# Tuning a minibinder against a YCII-related domain

The starting design is a 65-residue helical minibinder that sits against a helical stretch of a YCII-related domain-containing protein from Pleosporales, also reaching a nearby loop. All structures and binding effects here are computed, and none has been measured.

Target: MATGSAPLQEWLVIIPDHVGALNKRLAARPKHLEGLKKDREDLWLWGGAMLEEPIEPGSTDPPKMKGSAMLIGAKTKEEVIERVKKDVYVDEGVWDLEKIQIIPFKSALRKAL

Starting binder: QEFPPLELSDAVVDEIIAEFRRRGVEPPDEEEEREAIEEFAREGDYSWFLDIISRETLRRLLAKQ

Here is the predicted structure of the unmutated complex.
């Protein structure tokens, strides 16, 4: 159907984890990633884990994750909220939605490190 | 690549799971956990493992393969 083809907007989304949720986050990560793969190709433009501290060069210790930051392609803020609310990280007690930030965004530069 | 794609034996998968539990990680579905471990290893993607256990530990477990 050609209806509903309004242009996508970019949304910067920052979601801190609940205090002490690291192990829950790690346990649910495969389901979380599986869910992202099933979403529209242009929904998750980039994303990653926020860290308590930078990864030290040469460290073999697992990183201490504290939340997610991502760029979402969606027509409306309500669409962003709807998708975030159904993520496995919500049901598993990982994402603290009371602290979510959803900010309209305009990308200027994207490069991999 | 330090950790190549692998078809993990059941014994090695069991040991990885035991290390996850030692770290306090308990995924909600045990069967899905096993499948995810096998699939990530088959793809040579060990990023999830390394976010849970140390590189030294993973190296030791995969050496039993």
């Amino acid at each position: 159907m050609a209806t509903g083809s309004a242009p996508l907007q970019e949304w910067l989304v920052i979601i801190p984890d609940h205090v002490g949720a690291l192990n829950k986050r790690l346990a649910a990560r495969p389901k979380h990633l599986e869910g992202l793969k099933k979403d529209r190709e242009d929904l998750w433009l980039w994303g990653g884990a926020m860290l308590e501290e930078p990864i030290e060069p040469g460290s073999t210790d697992p990183p201490k994750m504290k939340g997610s930051a991502m760029l979402i392609g969606a027509k409306t803020k309500e669409e962003v909220i709807e998708r975030v609310k159904k993520d496995v990280y919500v049901d598993e007690g990982v994402w603290d939605l009371e602290k979510i930030q959803i900010i309209p965004f305009k990308s200027a530069l994207r490069k991999a490190l | 690549q330090e950790f190549p794609p692998l078809e993990l034996s059941d014994a090695v998968v069991d040991e990885i799971i035991a290390e996850f539990r030692r770290r306090g990680v308990e995924p909600p579905d045990e069967e899905e956990e096993r499948e995810a471990i096998e699939e990530f290893a088959r793809e040579g993607d060990y990023s999830w493992f390394l976010d849970i256990i140390s590189r030294e530990t993973l190296r030791r477990l995969l050496a039993k393969q």

The binder's first loop lies along target Asn23, Leu26 and Ala27. Helix 2 covers target Pro30, and helix 3 meets target Leu26, Arg29, Pro30, Pro63 and Met65. Residues belong to the binder unless marked as the target's. Each round edits the baseline, meaning the best design so far.

## Helix 2 over target Pro30

Round 1 is p.Phe40Tyr, which adds a hydroxyl to a ring resting on target Pro30. The variant is predicted to bind far less avidly than the baseline. No reliable pose emerges, so contacts cannot say why.

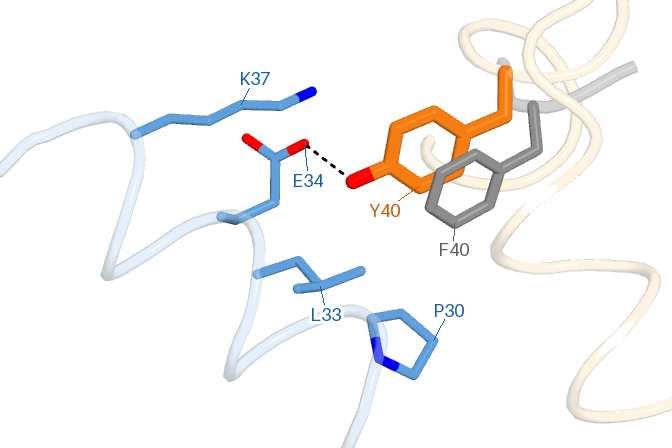
The p.Phe40Tyr swap by target Pro30, Leu33, Glu34 and Lys37, with old side chain gray, new orange and target blue. Throughout, dashed lines are the polar contacts of just the one model drawn; only those that persist from model to model count as bonds in the text.

Round 2 tries p.Ala36Tyr/p.Phe40Tyr/p.Ser54Pro. Ala36 and Phe40 touch target Pro30, while loop residue Ser54 grazes target Thr60 and Pro62. Modelled interaction is favoured, and this becomes the baseline. Both tyrosines cover target Pro30, and Tyr36 also packs against and hydrogen-bonds to target Glu34. Pro54 stays peripheral, and Gly24 loses its backbone hydrogen bond to target Asn23. Tyr36's longer reach plausibly helps, but no swap is isolated. Evidently Tyr40's effect depends on its company.

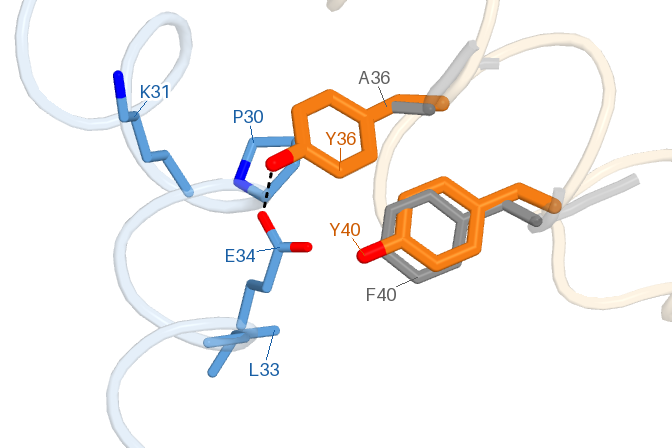
The p.Ala36Tyr/p.Phe40Tyr swaps beside target Pro30, Lys31, Leu33 and Glu34.

## The loops and helix 3

Round 3 is p.Val25Met/p.Pro28Lys/p.Leu50His. Val25 lies against target Asn23, Leu26 and Ala27, Pro28 meets target Glu92, and Leu50 brushes target Pro62 and Pro63. The predicted grip is less firm than the baseline's. Lys28 gains a salt bridge to target Glu92, but Met25 loses target Asn23 and Pro27 leaves target Ala27. His50 remains marginal. An exposed charge pair may not repay looser loop packing.

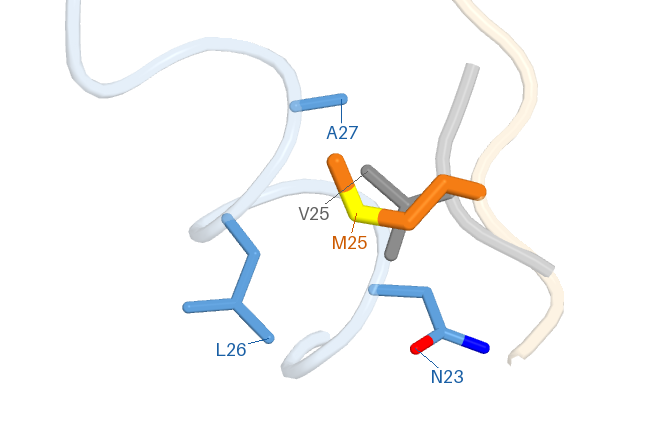
The p.Val25Met swap against target Asn23, Leu26 and Ala27.

Round 4, p.Glu26Asn/p.Pro54Glu, changes loop residues that skim target Ala27 and target Thr60 and Pro62, respectively. So edited, the binder is expected to bind less strongly. Both positions remain peripheral, and Val25 loses target Asn23. Glu54 approaches target Asp61, so repulsion or the loss of proline's rigidity could contribute.

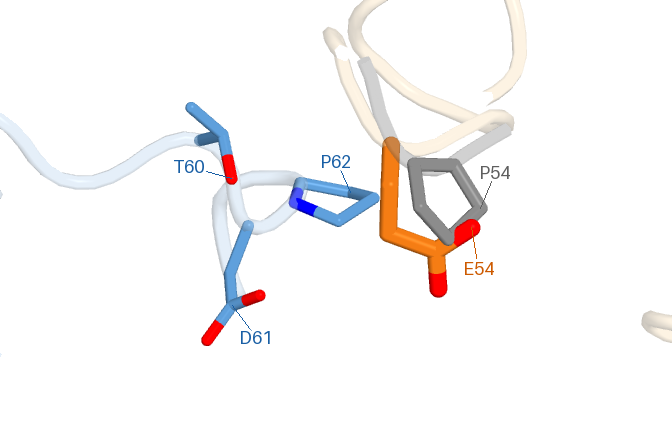
The p.Pro54Glu swap near target Thr60, Asp61 and Pro62.

Round 5 takes p.Trp48Tyr/p.Ile52Trp into helix 3. Trp48 hydrogen-bonds to the backbone of target Leu26 and lies against target Arg29 and Pro30, while Ile52 contacts target Leu26. Predicted binding is far less avid, with no dependable pose. Tyrosine may not reproduce the indole's hydrogen-bond geometry, and Trp52 may crowd the site.

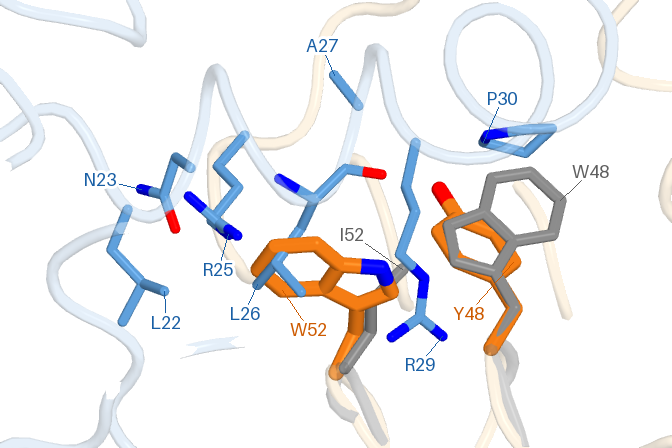
The p.Trp48Tyr/p.Ile52Trp swaps overlaid on the earlier pose, near target Leu26, Arg29 and Pro30.

## Around the target helix

Round 6 is p.Tyr36His/p.Tyr40His. Both tyrosines cover target Pro30, and Tyr36 also engages target Glu34. Computed interaction is strongly disfavoured. Both histidines still touch target Pro30, and His36 keeps the hydrogen bond but not the packing with target Glu34, which now has like-charged Glu39 nearby. Smaller, more polar rings probably cover this surface less well.

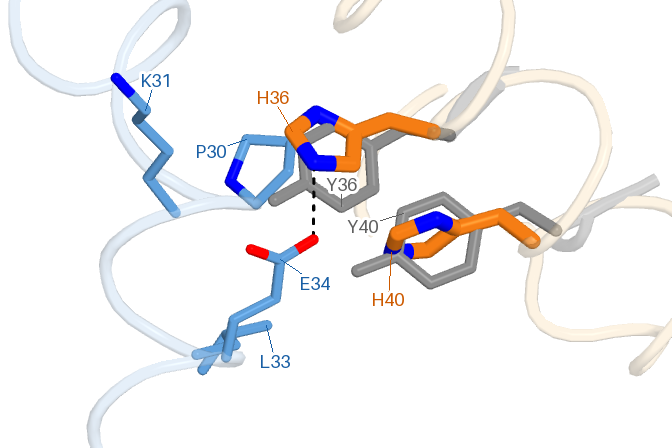
The p.Tyr36His/p.Tyr40His swaps beside target Pro30 and Glu34.

Round 7 tries p.Val25Thr/p.Ile53Asn/p.Pro54Phe. Val25 sits on target Asn23, Leu26 and Ala27, while Ile53 and Pro54 only skirt the target loop around Pro62. The modelled grip is far weaker, and no convincing complex forms. Making two hydrophobic residues polar could harm packing or folding, though Phe54 may share the blame.

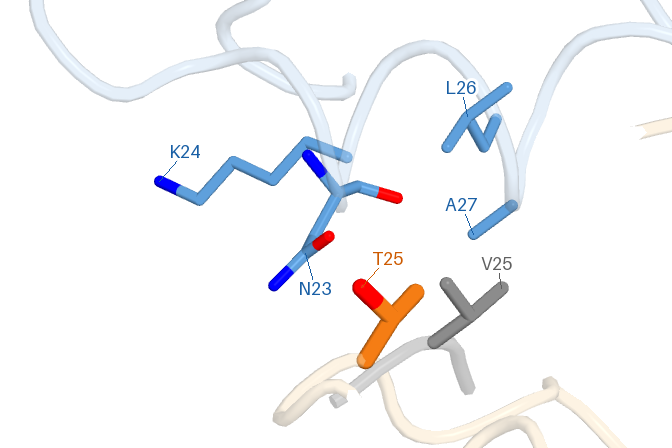
The p.Val25Thr swap overlaid on the earlier pose, by target Asn23, Leu26 and Ala27.

Round 8, p.Tyr36Leu/p.Tyr40Phe, removes both hydroxyls from the pair over target Pro30, including the one by target Glu34. This binder is predicted to bind much less strongly. Both new residues touch target Pro30 and Glu34, but the hydrogen bond is gone and Glu39 nears that acid. Arg23, Val25 and Pro27 lose contacts too. A new salt bridge from Glu43 to target Lys37 and Gly24's restored hydrogen bond apparently cannot compensate.

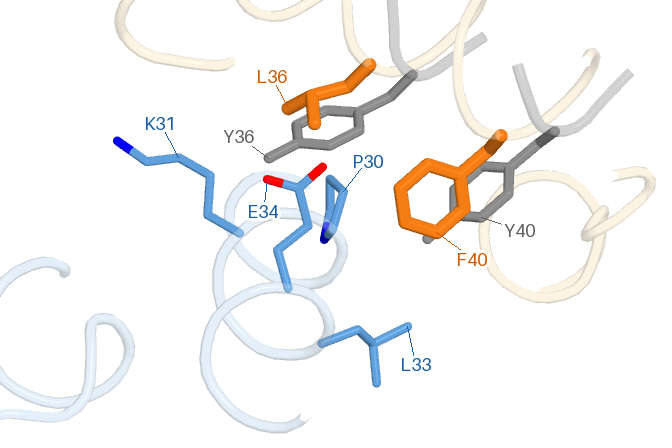
The p.Tyr36Leu/p.Tyr40Phe swaps beside target Pro30 and Glu34.

Round 9 is p.Tyr36Arg alone, replacing the ring that spans target Pro30 and Glu34. The variant is likely to bind far less avidly. Arg36 forms a salt bridge with target Glu34 and touches target Pro30 and Lys31. Pro54 gains packing on target Pro62, while Asp51 loses target Pro63. Complementary charge seems a poor substitute for a rigid ring against proline.

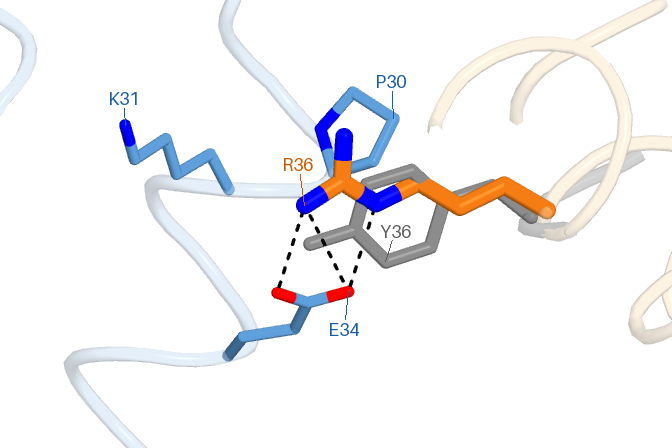
The p.Tyr36Arg swap among target Pro30, Lys31 and Glu34.

Round 10 combines p.Gly24Ala/p.Trp48Asn/p.Ile52Leu. Gly24 grazes target Asn23, Trp48 engages target Leu26, Arg29 and Pro30, and Ile52 meets target Leu26. Predicted interaction is heavily disfavoured, without a trustworthy pose. Losing the large indole is a likely cause, although the other swaps cannot be cleared.

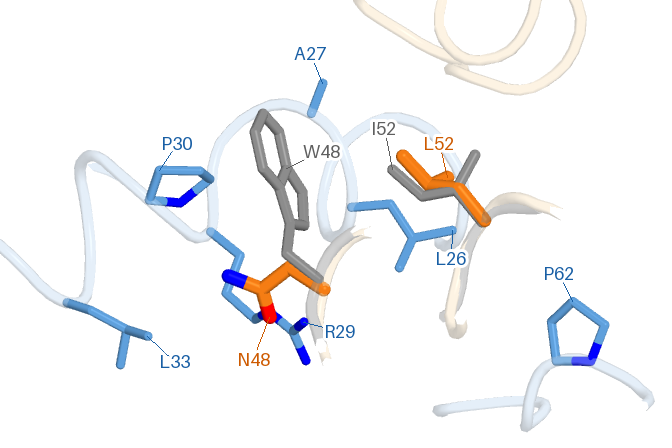
The p.Trp48Asn/p.Ile52Leu swaps overlaid on the earlier pose, near target Leu26, Arg29 and Pro30.

## From the first loop to target Arg29

Round 11 is p.Pro28Ile, at the loop residue touching target Glu92. It yields a firmer predicted grip and becomes the baseline. Ile28 keeps that contact and adds target Ala28. Gly24 takes over from Arg23 in hydrogen-bonding to target Asn23, and Pro27 leaves target Ala27. The branched side chain probably fills the space beside the target's small alanine better.

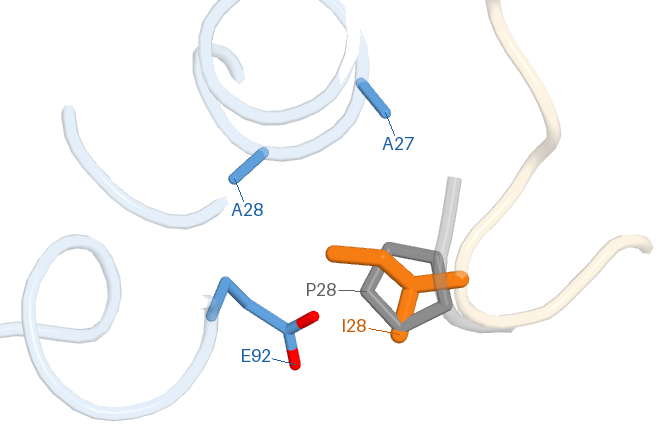
The p.Pro28Ile swap near target Ala27, Ala28 and Glu92.

Round 12 tries p.Gly24Lys/p.Glu32Asp/p.Tyr36Arg. Gly24 hydrogen-bonds to target Asn23, Glu32 pairs with target Lys31, and Tyr36 now spans target Pro30, Lys31 and Glu34. The edited binder is expected to bind much less strongly. Lys24 loses the hydrogen bond, and the shorter Asp32 loses the salt bridge. Arg36 pairs with target Glu34 but sits near positive target Lys31. Gains elsewhere, including a backbone hydrogen bond between Arg55 and target Thr60, apparently fall short.

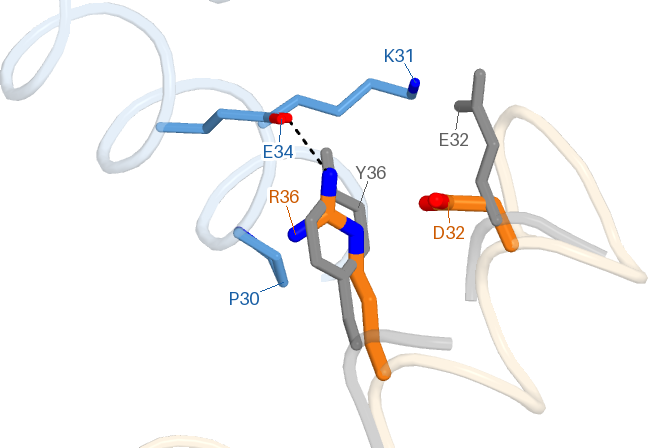
The p.Glu32Asp/p.Tyr36Arg swaps by target Pro30, Lys31 and Glu34.

Round 13, p.Asp51Glu, lengthens the acid that pairs with target Arg29 and touches target Pro63 and Met65. The variant is likely to bind about as well as the baseline, which stays. Glu51 drops target Pro63 but keeps the rest, suggesting that either length can serve the salt bridge.

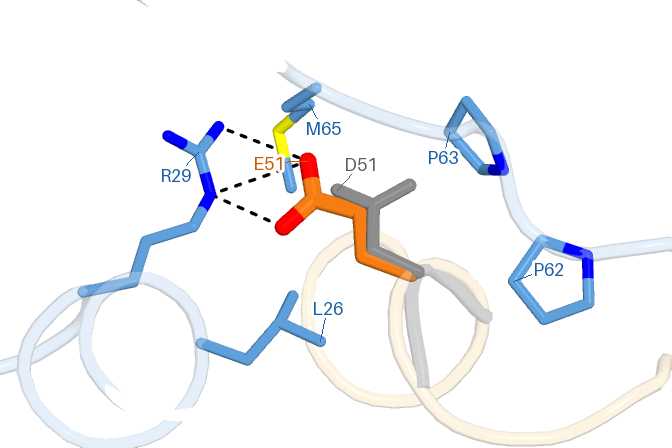
The p.Asp51Glu swap near target Arg29, Pro63 and Met65.

Round 14 is p.Glu33Met/p.Asp51Glu. Glu33, in helix 2, has no stable target contact, while Asp51 pairs with target Arg29. Modelled interaction is favoured, and both swaps enter the baseline. Met33 reaches target Ala27, and Glu51 retains all of Asp51's partners. Since p.Asp51Glu alone is neutral, the methionine's added hydrophobic contact probably supplies the gain.

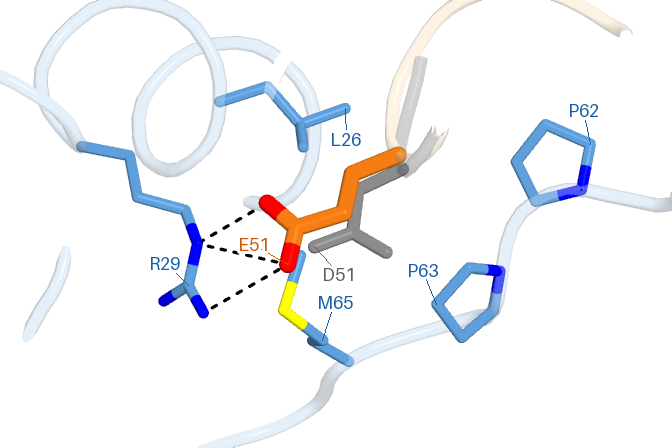
The p.Asp51Glu swap with target Leu26, Arg29, Pro63 and Met65.

## Helices 2 and 3 and their surroundings

Round 15 tries p.Leu50Ala/p.Glu51Asp/p.Ile53Arg. Leu50 and Ile53 lie at the fringe by target Pro62, and Glu51 pairs with target Arg29. The predicted grip is far less firm, with no credible pose. Asp51 is tolerated in earlier baselines, so suspicion falls on the two lost hydrophobic residues, which may support the binder's own fold.

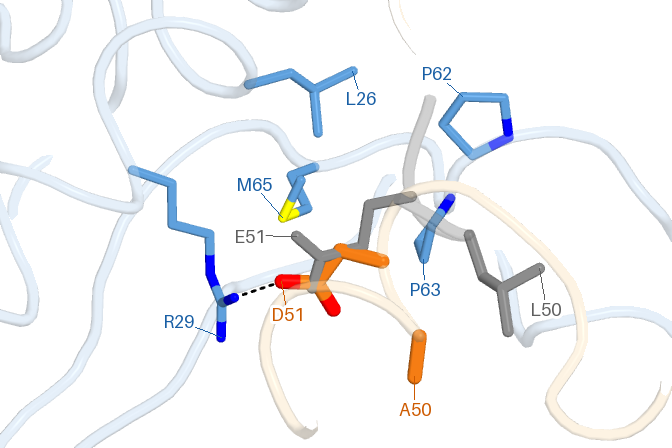
The p.Leu50Ala/p.Glu51Asp swaps near target Arg29, Pro62 and Pro63.

Round 16 is p.Val25Ser/p.Tyr36Phe/p.Trp48Phe. Val25 rests on target Asn23, Leu26 and Ala27, while Tyr36 and Trp48 hydrogen-bond to target Glu34 and Leu26, respectively. This binder is expected to bind much less strongly, and it finds no reliable pose. Phenylalanine can donate neither hydrogen bond, and serine offers little packing, but the effects cannot be separated.

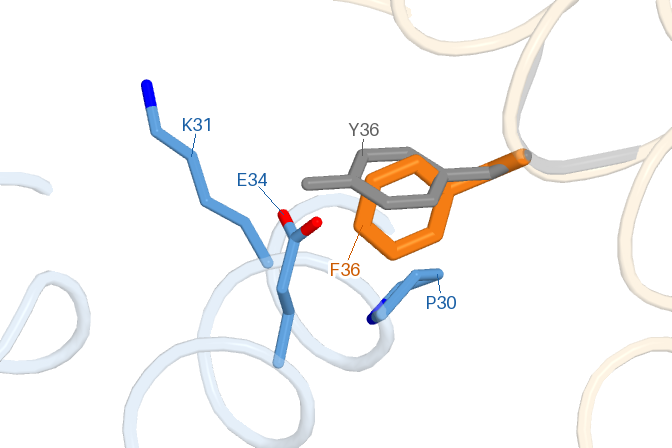
The p.Tyr36Phe swap overlaid on the earlier pose, by target Pro30, Lys31 and Glu34.

Round 17 makes p.Tyr36Leu alone, replacing the ring across target Pro30, Lys31 and Glu34. The variant is likely to bind far less avidly. Leu36 reaches only target Pro30, and Trp48 loses target Arg29. Hydrophobicity without tyrosine's reach and hydroxyl appears insufficient.

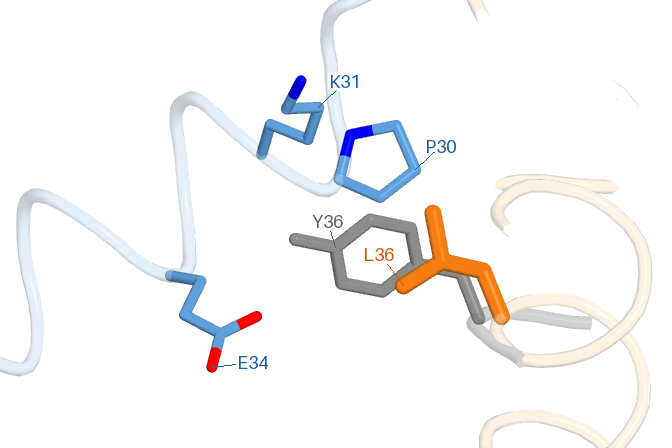
The p.Tyr36Leu swap by target Pro30, Lys31 and Glu34.

Round 18 is p.Arg23Ala/p.Tyr40Val/p.Leu50Met. Tyr40 covers target Pro30, while Arg23 and Leu50 only graze target Asn23 and the target's Pro62 and Pro63, respectively. Computed interaction is strongly disfavoured, with no settled pose. Valine may be too short to replace the ring and suits helices poorly, though the other swaps could contribute.

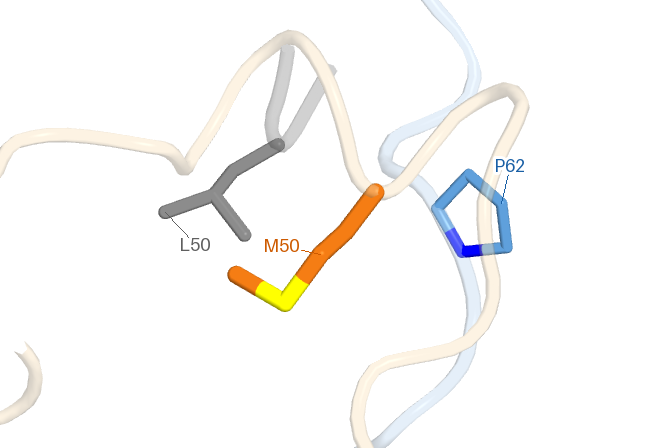
The p.Leu50Met swap near target Pro62.

## The interface as a whole

The best design is round 14's, carrying p.Pro28Ile/p.Glu33Met/p.Ala36Tyr/p.Phe40Tyr/p.Asp51Glu/p.Ser54Pro. It is predicted to bind far better than the start, with a confidently modelled interface.

Final binder: QEFPPLELSDAVVDEIIAEFRRRGVEPIDEEEMREYIEEYAREGDYSWFLEIIPRETLRRLLAKQ

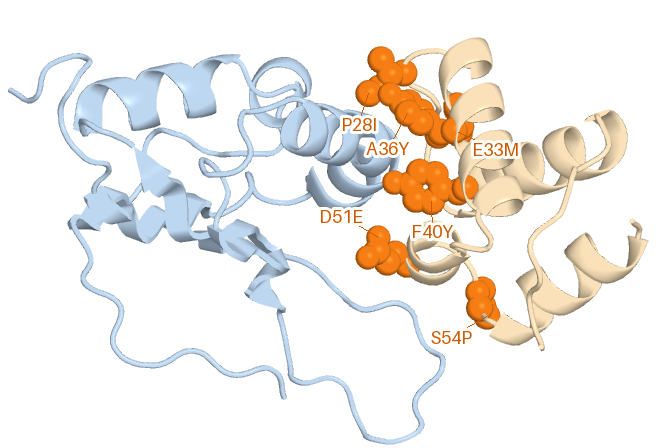
The final complex, with target pale blue, binder pale orange and side chains that differ from the start as orange spheres.

The predictions favour aromatic cover around target Pro30, supplied by Tyr36, Tyr40 and Trp48. Position 36 has the clearest preference, a tyrosine that both packs and hydrogen-bonds to target Glu34. Trp48 appears to do a similar double job, bonding to the backbone of target Leu26, although it is never changed alone.

Beside these rings, the models favour hydrophobic Val25, Ile28, Met33 and Ile52 over target Leu26, Ala27 and Ala28, with Gly24's backbone meeting target Asn23. Acids suit the target's basic residues: Glu32 for Lys31, and either Asp or Glu at 51 for Arg29.

The predictions argue against shrinking the aromatic residues or trading packing for a salt bridge. They also advise caution at Leu50, Ile53 and Pro54, which hardly touch the target, yet every multi-swap variant replacing one of them is predicted to bind worse.